The target is the protein component of ribonuclease P from a Rhodocyclaceae bacterium. Its binding site spans strands, loops and a helical surface, mixing arginines and glutamates with nonpolar patches.

Target sequence: MAENTRFRPGQRLHQASEFSAVFKNRRVLRSRLFDLHWRSSMPGQELQTSRLGLVIPKRLARRAVMRNLMKRIAREAFRHRLVMLPPMDLVLKLARKPALIPGEPGLVHPADKVFRQQLAEEIDALLLSLPGVAAHAVRADAPLKAD

Starting antibody Fv: VH: QVQLVQSGAEVKKPGASVKVSCKASGYTFYIFQMSWVRQAPGQGLEWMGVIGYGIDAKYAQKLQGRVTMTTDTSTSTAYMELRSLRSDDTAVYYCARGIEDRLDVWGQGTTVTVSS VL: DIQMTQSPSSLSASVGDRVTITCRASEDIIDFLSWYQQKPGKAPKLLIYAANYLETGVPSRFSGSGSGTDFTLTISSLQPEDFATYYCQQGSNGWTFGQGTKLEIK

Structure prediction before any mutation:
Amino acid sequence: MAENTRFRPGQRLHQASEFSAVFKNRRVLRSRLFDLHWRSSMPGQELQTSRLGLVIPKRLARRAVMRNLMKRIAREAFRHRLVMLPPMDLVLKLARKPALIPGEPGLVHPADKVFRQQLAEEIDALLLSLPGVAAHAVRADAPLKAD
Amino acid sequence: QVQLVQSGAEVKKPGASVKVSCKASGYTFYIFQMSWVRQAPGQGLEWMGVIGYGIDAKYAQKLQGRVTMTTDTSTSTAYMELRSLRSDDTAVYYCARGIEDRLDVWGQGTTVTVSS
Amino acid sequence: DIQMTQSPSSLSASVGDRVTITCRASEDIIDFLSWYQQKPGKAPKLLIYAANYLETGVPSRFSGSGSGTDFTLTISSLQPEDFATYYCQQGSNGWTFGQGTKLEIK
Repeated sequence: MAENTRFRPGQRLHQASEFSAVFKNRRVLRSRLFDLHWRSSMPGQELQTSRLGLVIPKRLARRAVMRNLMKRIAREAFRHRLVMLPPMDLVLKLARKPALIPGEPGLVHPADKVFRQQLAEEIDALLLSLPGVAAHAVRADAPLKAD
Repeated sequence: QVQLVQSGAEVKKPGASVKVSCKASGYTFYIFQMSWVRQAPGQGLEWMGVIGYGIDAKYAQKLQGRVTMTTDTSTSTAYMELRSLRSDDTAVYYCARGIEDRLDVWGQGTTVTVSS
Repeated sequence: DIQMTQSPSSLSASVGDRVTITCRASEDIIDFLSWYQQKPGKAPKLLIYAANYLETGVPSRFSGSGSGTDFTLTISSLQPEDFATYYCQQGSNGWTFGQGTKLEIK
């Protein structure tokens, strides 16, 4: 499982209907910059693994380098947490204009270390706040070989 | 490891104001929301409002105009100020961390007594 | 505001009993319903959220069910430490708590 944490095509939301299904569920974790929408498996449509969709509106992040940074950070965070996540569909949406925490040094820029760290920390905290993560993580980290 | 520690008990006269603090530790403060809930003696829980970094504070309709919630990210501290106090504002005031539509970690409570 | 009505206001039960507490919303709240336990002199503790998700560290004898307007908290085998007041809370539109249910153990 650790060697299979790659972000594969089957782990992405592709179609508009898949995004819409997540949004219609009305379940959302909100943070400073992002909204993380989520949906569990439906009866008769059991998911085998979690899937991630990304919405980074141009009106909030005009430069492609910024949008690509956010996508890269989100995919990396999702990939690292995949084994801890119960199967669900996720949409991470940039909901507010990128900003640093007031009083923090740095620039709102893709190359700025402080900015990148704040993005990564925020997205990771959202993923860890998803329902069932603690219970699922315990089972994923349990001594499977001893069972 | 996540903890919310509130300021101590307060005794106030009608018409005064009170400001209760809630210091957070064990998590990244600026990422999550903070709600305030109060409980009058022998009564149930009453939601007062919520504030989050980058999100405008929202207050219960009953308290609109009398309450202000703020945060200080540098000290990981949330504040709730209730003005024009009345005797029926006597209660234990709790801060609680909000995740989505639930309150998963609560402070120990701050007793505010309003008496003439 | 959405009103939340709990039943009963209080009840007594013996260790080992199966206990149910109900909560009714004045309008459809889908599954935006949480349950809290509060012991005398203590802050509330989250038990159940999203109607039926068990919070980390909460014993499995607690369970939640329901959707729409009618919700139930069940304790499958009552233990002495379950003496407390229980509150439901909706988070669909504005947040409101039920009036509470006091559980007394004989």

Antibody residues are marked VH or VL and numbered sequentially along each chain; unmarked residues belong to the target. Each round mutates the parent, the best design so far. All structures and binding outcomes here come from computation, and none was measured.

## Round 1

Q: What happens with VL I30L, F32N and Y49F together?

A: They are computed to be strongly unfavorable, so the parent stays. In the parent, VL Ile30 rests against Arg26, VL Phe32 against Arg26 and Arg27, and VL Tyr49 against Pro131. Removing an aromatic ring from the arginines may be costly, but the variant cannot be placed reliably, leaving the cause uncertain.

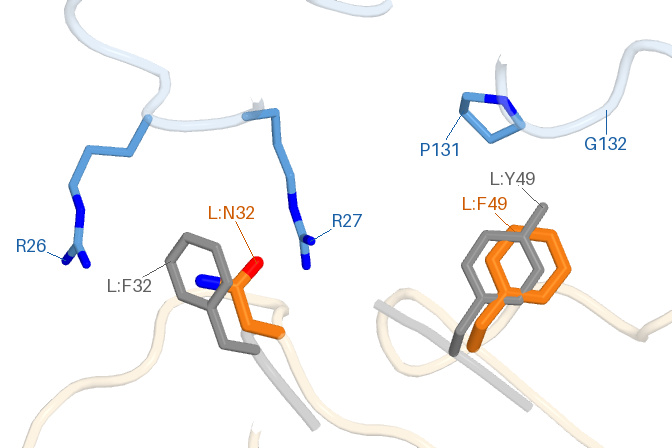
VL F32N and Y49F are laid onto the parent's pose near Arg26, Arg27 and Pro131, with old side chains gray, new ones orange and target residues blue. Here and below, any dashes link polar atoms that lie close in one sampled model; only those that persist from model to model count as bonds in the text.

## Round 2

Q: How do VH T28R and I55R fare?

A: The pair is computed to be favorable and is carried forward. VH Thr28 hydrogen-bonds to Glu121, whereas VH Arg28 forms salt bridges with both Glu104 and Glu121. VH Ile55 only grazes Arg96; VH Arg55 bridges to Asp35 and hydrogen-bonds to the Ser31 backbone, although it lies against the similarly charged Arg30. The new charge pairs plausibly outweigh that repulsion.

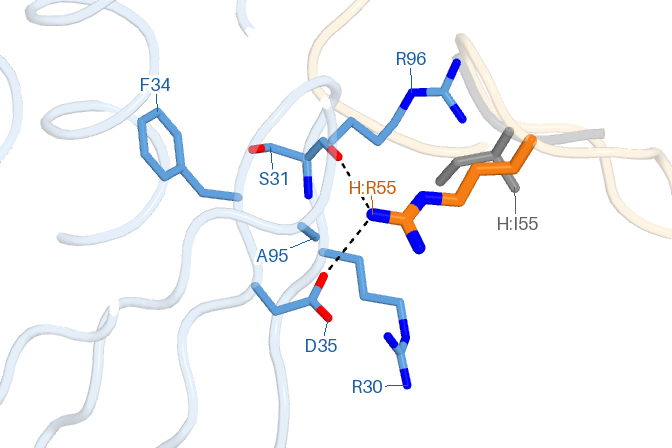
VH I55R is shown with Arg30, Ser31, Asp35 and Arg96.

## Round 3

Q: What comes of VH Y53F with VL A50P and S92W?

A: This combination is computed to be strongly unfavorable and is dropped. VH Phe53 keeps the tyrosine's contacts with Arg32 and Pro102. VL Pro50 meets Trp38 and Pro131, where alanine skims Arg27, and VL Trp92 replaces serine's hydrogen bonds to Arg26 with packing. Arg27 also loses its salt bridges to VH Glu100 and VH Asp101 and its bond to the VL Asp31 backbone, which may explain the decline.

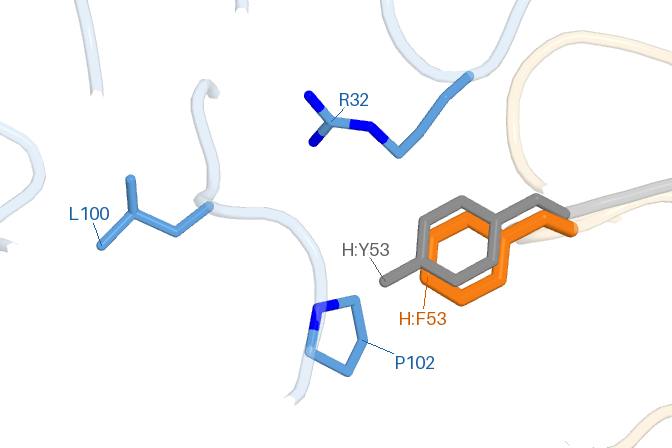
VH Y53F is shown with Arg32, Leu100 and Pro102.

## Round 4

Q: What about VH Y53N with VL F32V?

A: These are computed to be unfavorable, and the parent stands. VH Asn53 keeps the tyrosine's contact with Arg32 but trades Pro102 for Ser31. VL Val32 touches Arg27 but, unlike phenylalanine, misses Arg26. Losing two aromatic surfaces may cost more than is recovered elsewhere, such as by VH Phe32 meeting Ala125.

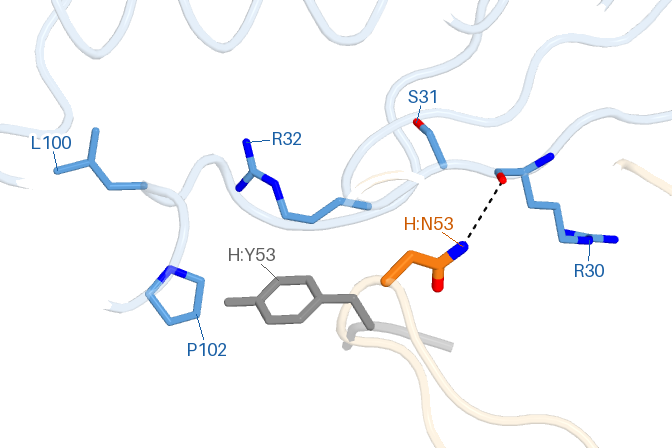
VH Y53N appears beside Ser31, Arg32 and Pro102.

## Round 5

Q: How does the design respond to VH E100V and VL A50D?

A: The change is computed to be strongly unfavorable and is discarded. In the parent, VH Glu100 in CDR-H3 nestles among Arg27, Val28, Leu29 and Trp38, forming a salt bridge with Arg27 and hydrogen bonds to Trp38 and the Val28 backbone. VL Ala50 merely brushes Arg27. Valine's side chain cannot make those polar bonds, a likely cause, though the variant has no dependable pose to confirm it.

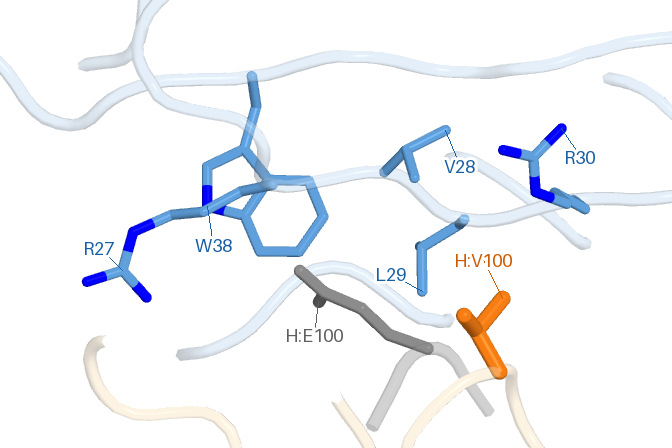
VH E100V is shown with Arg27, Val28, Leu29 and Trp38.

## Round 6

Q: What do VH Y30G, I31D and G54K do?

A: Together they are computed to be strongly unfavorable, and none is kept. In the parent, VH Tyr30 touches Ile101, VH Ile31 touches Ala125, and the VH Gly54 backbone bonds to Arg96. The variant sits differently: VH Gly30 and VH Lys54 have no lasting partners, and the VH Asp31 backbone bonds to Lys24. Losing nonpolar contacts may dislodge CDR-H1.

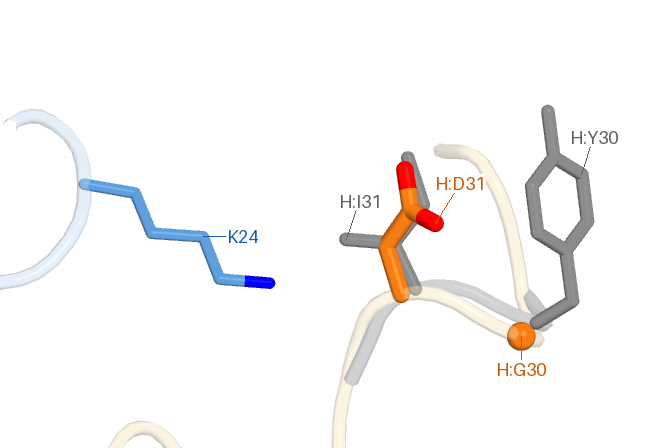
VH I31D and Y30G are shown with Lys24, with the parent laid onto the new pose.

## Round 7

Q: What follows from VH Y53Q and G98L plus VL N93K?

A: The trio is computed to be favorable and joins the parent. Where VH Tyr53 lies against Arg32 and Pro102, VH Gln53 contacts Ser31 and Arg32, hydrogen-bonds to the Arg30 backbone, and bonds through its own backbone to Arg96. VH Phe32 also gains contact with Ala125. Glutamine may reach a bond that the shorter asparagine misses. Neither of the other positions engages the target steadily, before or after, but both could contribute indirectly.

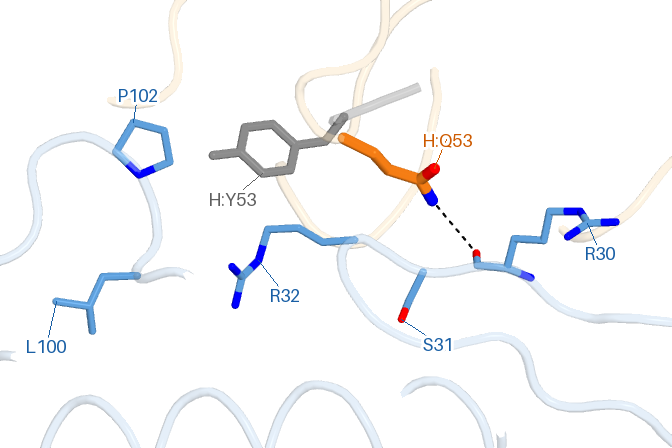
VH Y53Q appears beside Arg30, Ser31 and Arg32.

## Round 8

Q: What is the effect of VL E55Q?

A: It is computed to be about neutral and is not adopted. Neither glutamate nor glutamine holds a target contact at this CDR-L2 position, which probably explains why removing the charge matters little.

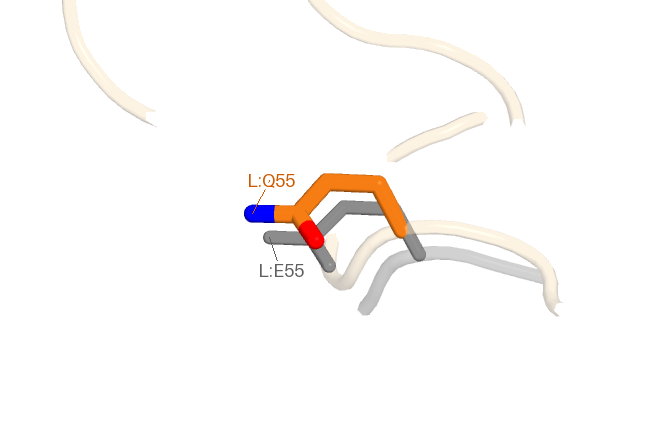
VL E55Q is shown with no target residue near enough to draw.

## Round 9

Q: How do VH Y30F and F32G turn out?

A: They are computed to be unfavorable, leaving the parent unchanged. The antibody shifts: VH Phe30 lies against Glu122 and Ala125 instead of the tyrosine's Arg32 and Ile101, while its backbone bonds to that of Arg32. VH Gly32 gives up phenylalanine's Ala125 contact for a backbone bond with Arg30, and VH Gln53 loses its Arg30 bond. The missing ring may permit this rearrangement, but the mutations are not tested separately.

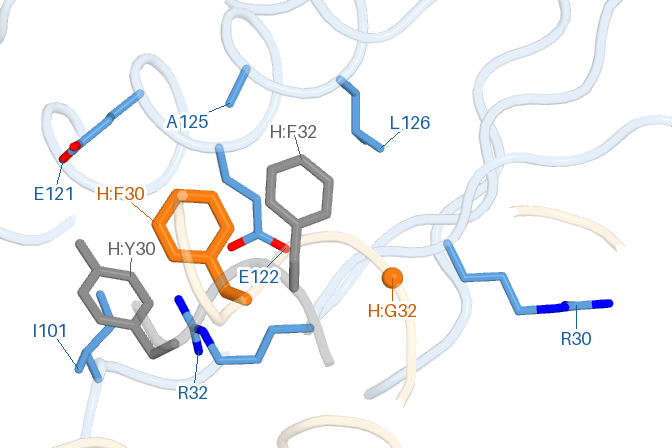
VH Y30F and F32G are shown with Arg30, Arg32, Ile101, Glu122 and Ala125.

## Round 10

Q: What does VL Y49I do on its own?

A: This framework mutation is computed to be favorable and is retained. Both tyrosine and isoleucine rest on Pro131, and nearby VL Tyr53 now also reaches Met88. The smaller, branched side chain may preserve the nonpolar contact while giving its neighbor room to settle.

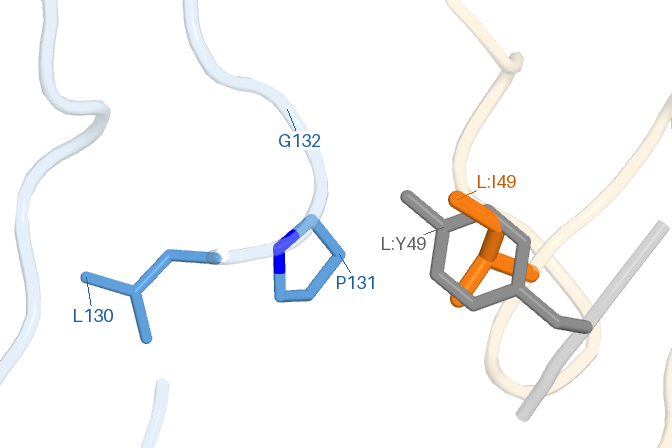
VL Y49I appears beside Leu130, Pro131 and Gly132.

## Round 11

Q: What results from VH Y30E and VL S92T?

A: The pair is computed to be roughly neutral, so the parent remains. VH Glu30 keeps the tyrosine's contact with Ile101 but not with Arg32, and VL Thr92 loses serine's faint touch on Arg26. Neither lost contact appears essential.

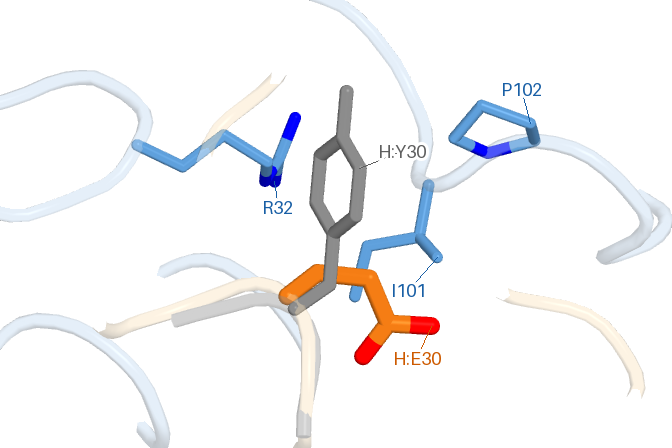
VH Y30E is shown with Arg32, Ile101 and Pro102.

## Round 12

Q: How do VH E100D and VL L33T compare with the parent?

A: They are computed to be strongly unfavorable and are set aside. VH Asp100 retains the Arg27 salt bridge and Trp38 hydrogen bond, but loses glutamate's bond to the Val28 backbone and its packing against Arg27 and Trp38. VL residue 33 grazes Arg27 either way. Aspartate is one carbon shorter, suggesting that reach matters alongside charge, though the threonine could also disturb CDR-L1.

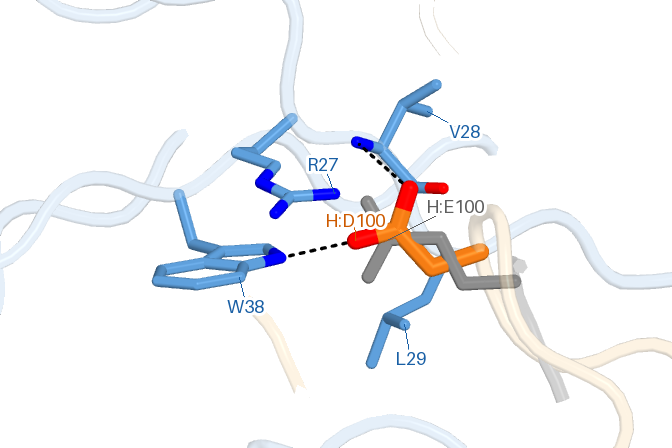
VH E100D appears with Arg27, Val28, Leu29 and Trp38.

## Round 13

Q: What happens when VH Y30D accompanies VL S92T?

A: The result is computed to be about neutral, and neither is kept. Like tyrosine, VH Asp30 contacts Arg32 and Ile101, and it adds a salt bridge to Arg32. VH Arg28 gains contact with Ile101, while VL Thr92 again loses touch with Arg26. The added contacts bring no evident benefit, perhaps because pairing charges means shedding water.

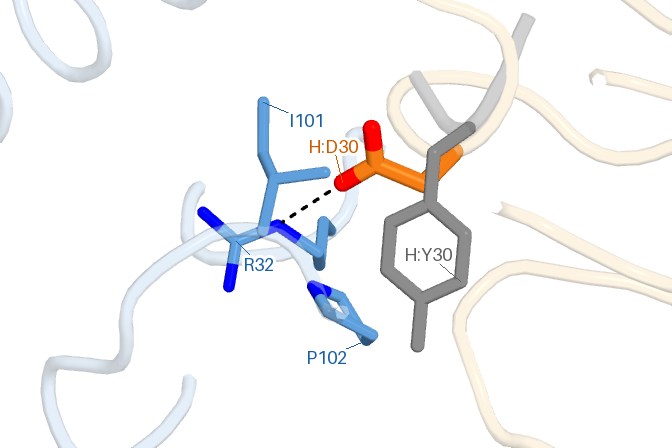
VH Y30D is shown with Arg32, Ile101 and Pro102.

## Round 14

Q: What does VL L33V change?

A: It is computed to be essentially neutral, and the parent is retained. Leucine's marginal contact with Arg27 disappears with valine. This tolerance points toward VH E100D as the main problem in round 12, although valine lacks threonine's polarity.

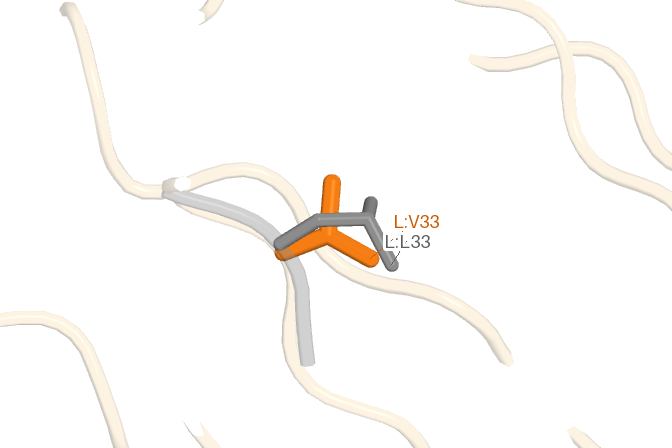
VL L33V is shown with no target residue near enough to draw.

## The resulting design

The best design comes from round 10 and carries VH T28R, Y53Q, I55R and G98L with VL Y49I and N93K. Relative to the start, it is computed to be strongly favorable, with a confidently modelled interface.

Final sequence: VH: QVQLVQSGAEVKKPGASVKVSCKASGYRFYIFQMSWVRQAPGQGLEWMGVIGQGRDAKYAQKLQGRVTMTTDTSTSTAYMELRSLRSDDTAVYYCARLIEDRLDVWGQGTTVTVSS VL: DIQMTQSPSSLSASVGDRVTITCRASEDIIDFLSWYQQKPGKAPKLLIIAANYLETGVPSRFSGSGSGTDFTLTISSLQPEDFATYYCQQGSKGWTFGQGTKLEIK

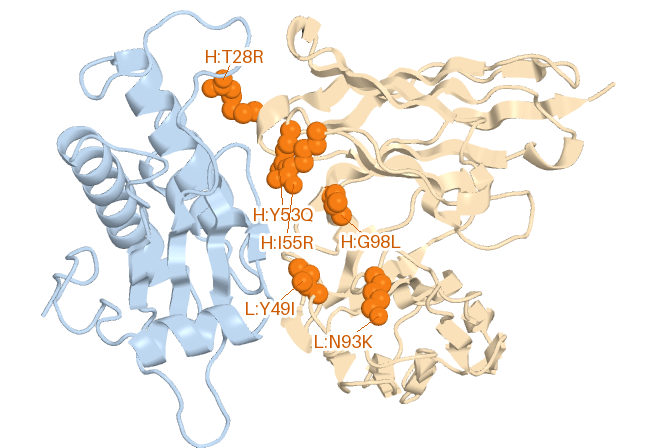
The whole complex shows the target in pale blue and the antibody in pale orange, with mutated side chains as orange spheres.

## What this target wants

The predictions favor acidic side chains around Arg27: VH Glu100, VH Asp101 and VL Asp31, with the glutamate long enough to reach the Val28 backbone. They favor nonpolar contacts from VH Ile31 and VH Phe32 at Ala125, VL Phe32 along Arg26 and Arg27, and VL Ile49 and VL Tyr53 around Pro131.

They also support VH Arg28 between Glu104 and Glu121 and VH Gln53 at the Arg30 backbone, though both arrive alongside other mutations. The role of VH Arg55 is less clear, since it ends up near the like charge of Arg96. VH position 30 appears to accept either tyrosine or an acid.

Judging from combined mutations, the predictions discourage shortening or neutralizing VH Glu100, removing the ring at position 32 of either chain, stripping CDR-H1 of its nonpolar contacts, and disrupting the bonds around Arg27.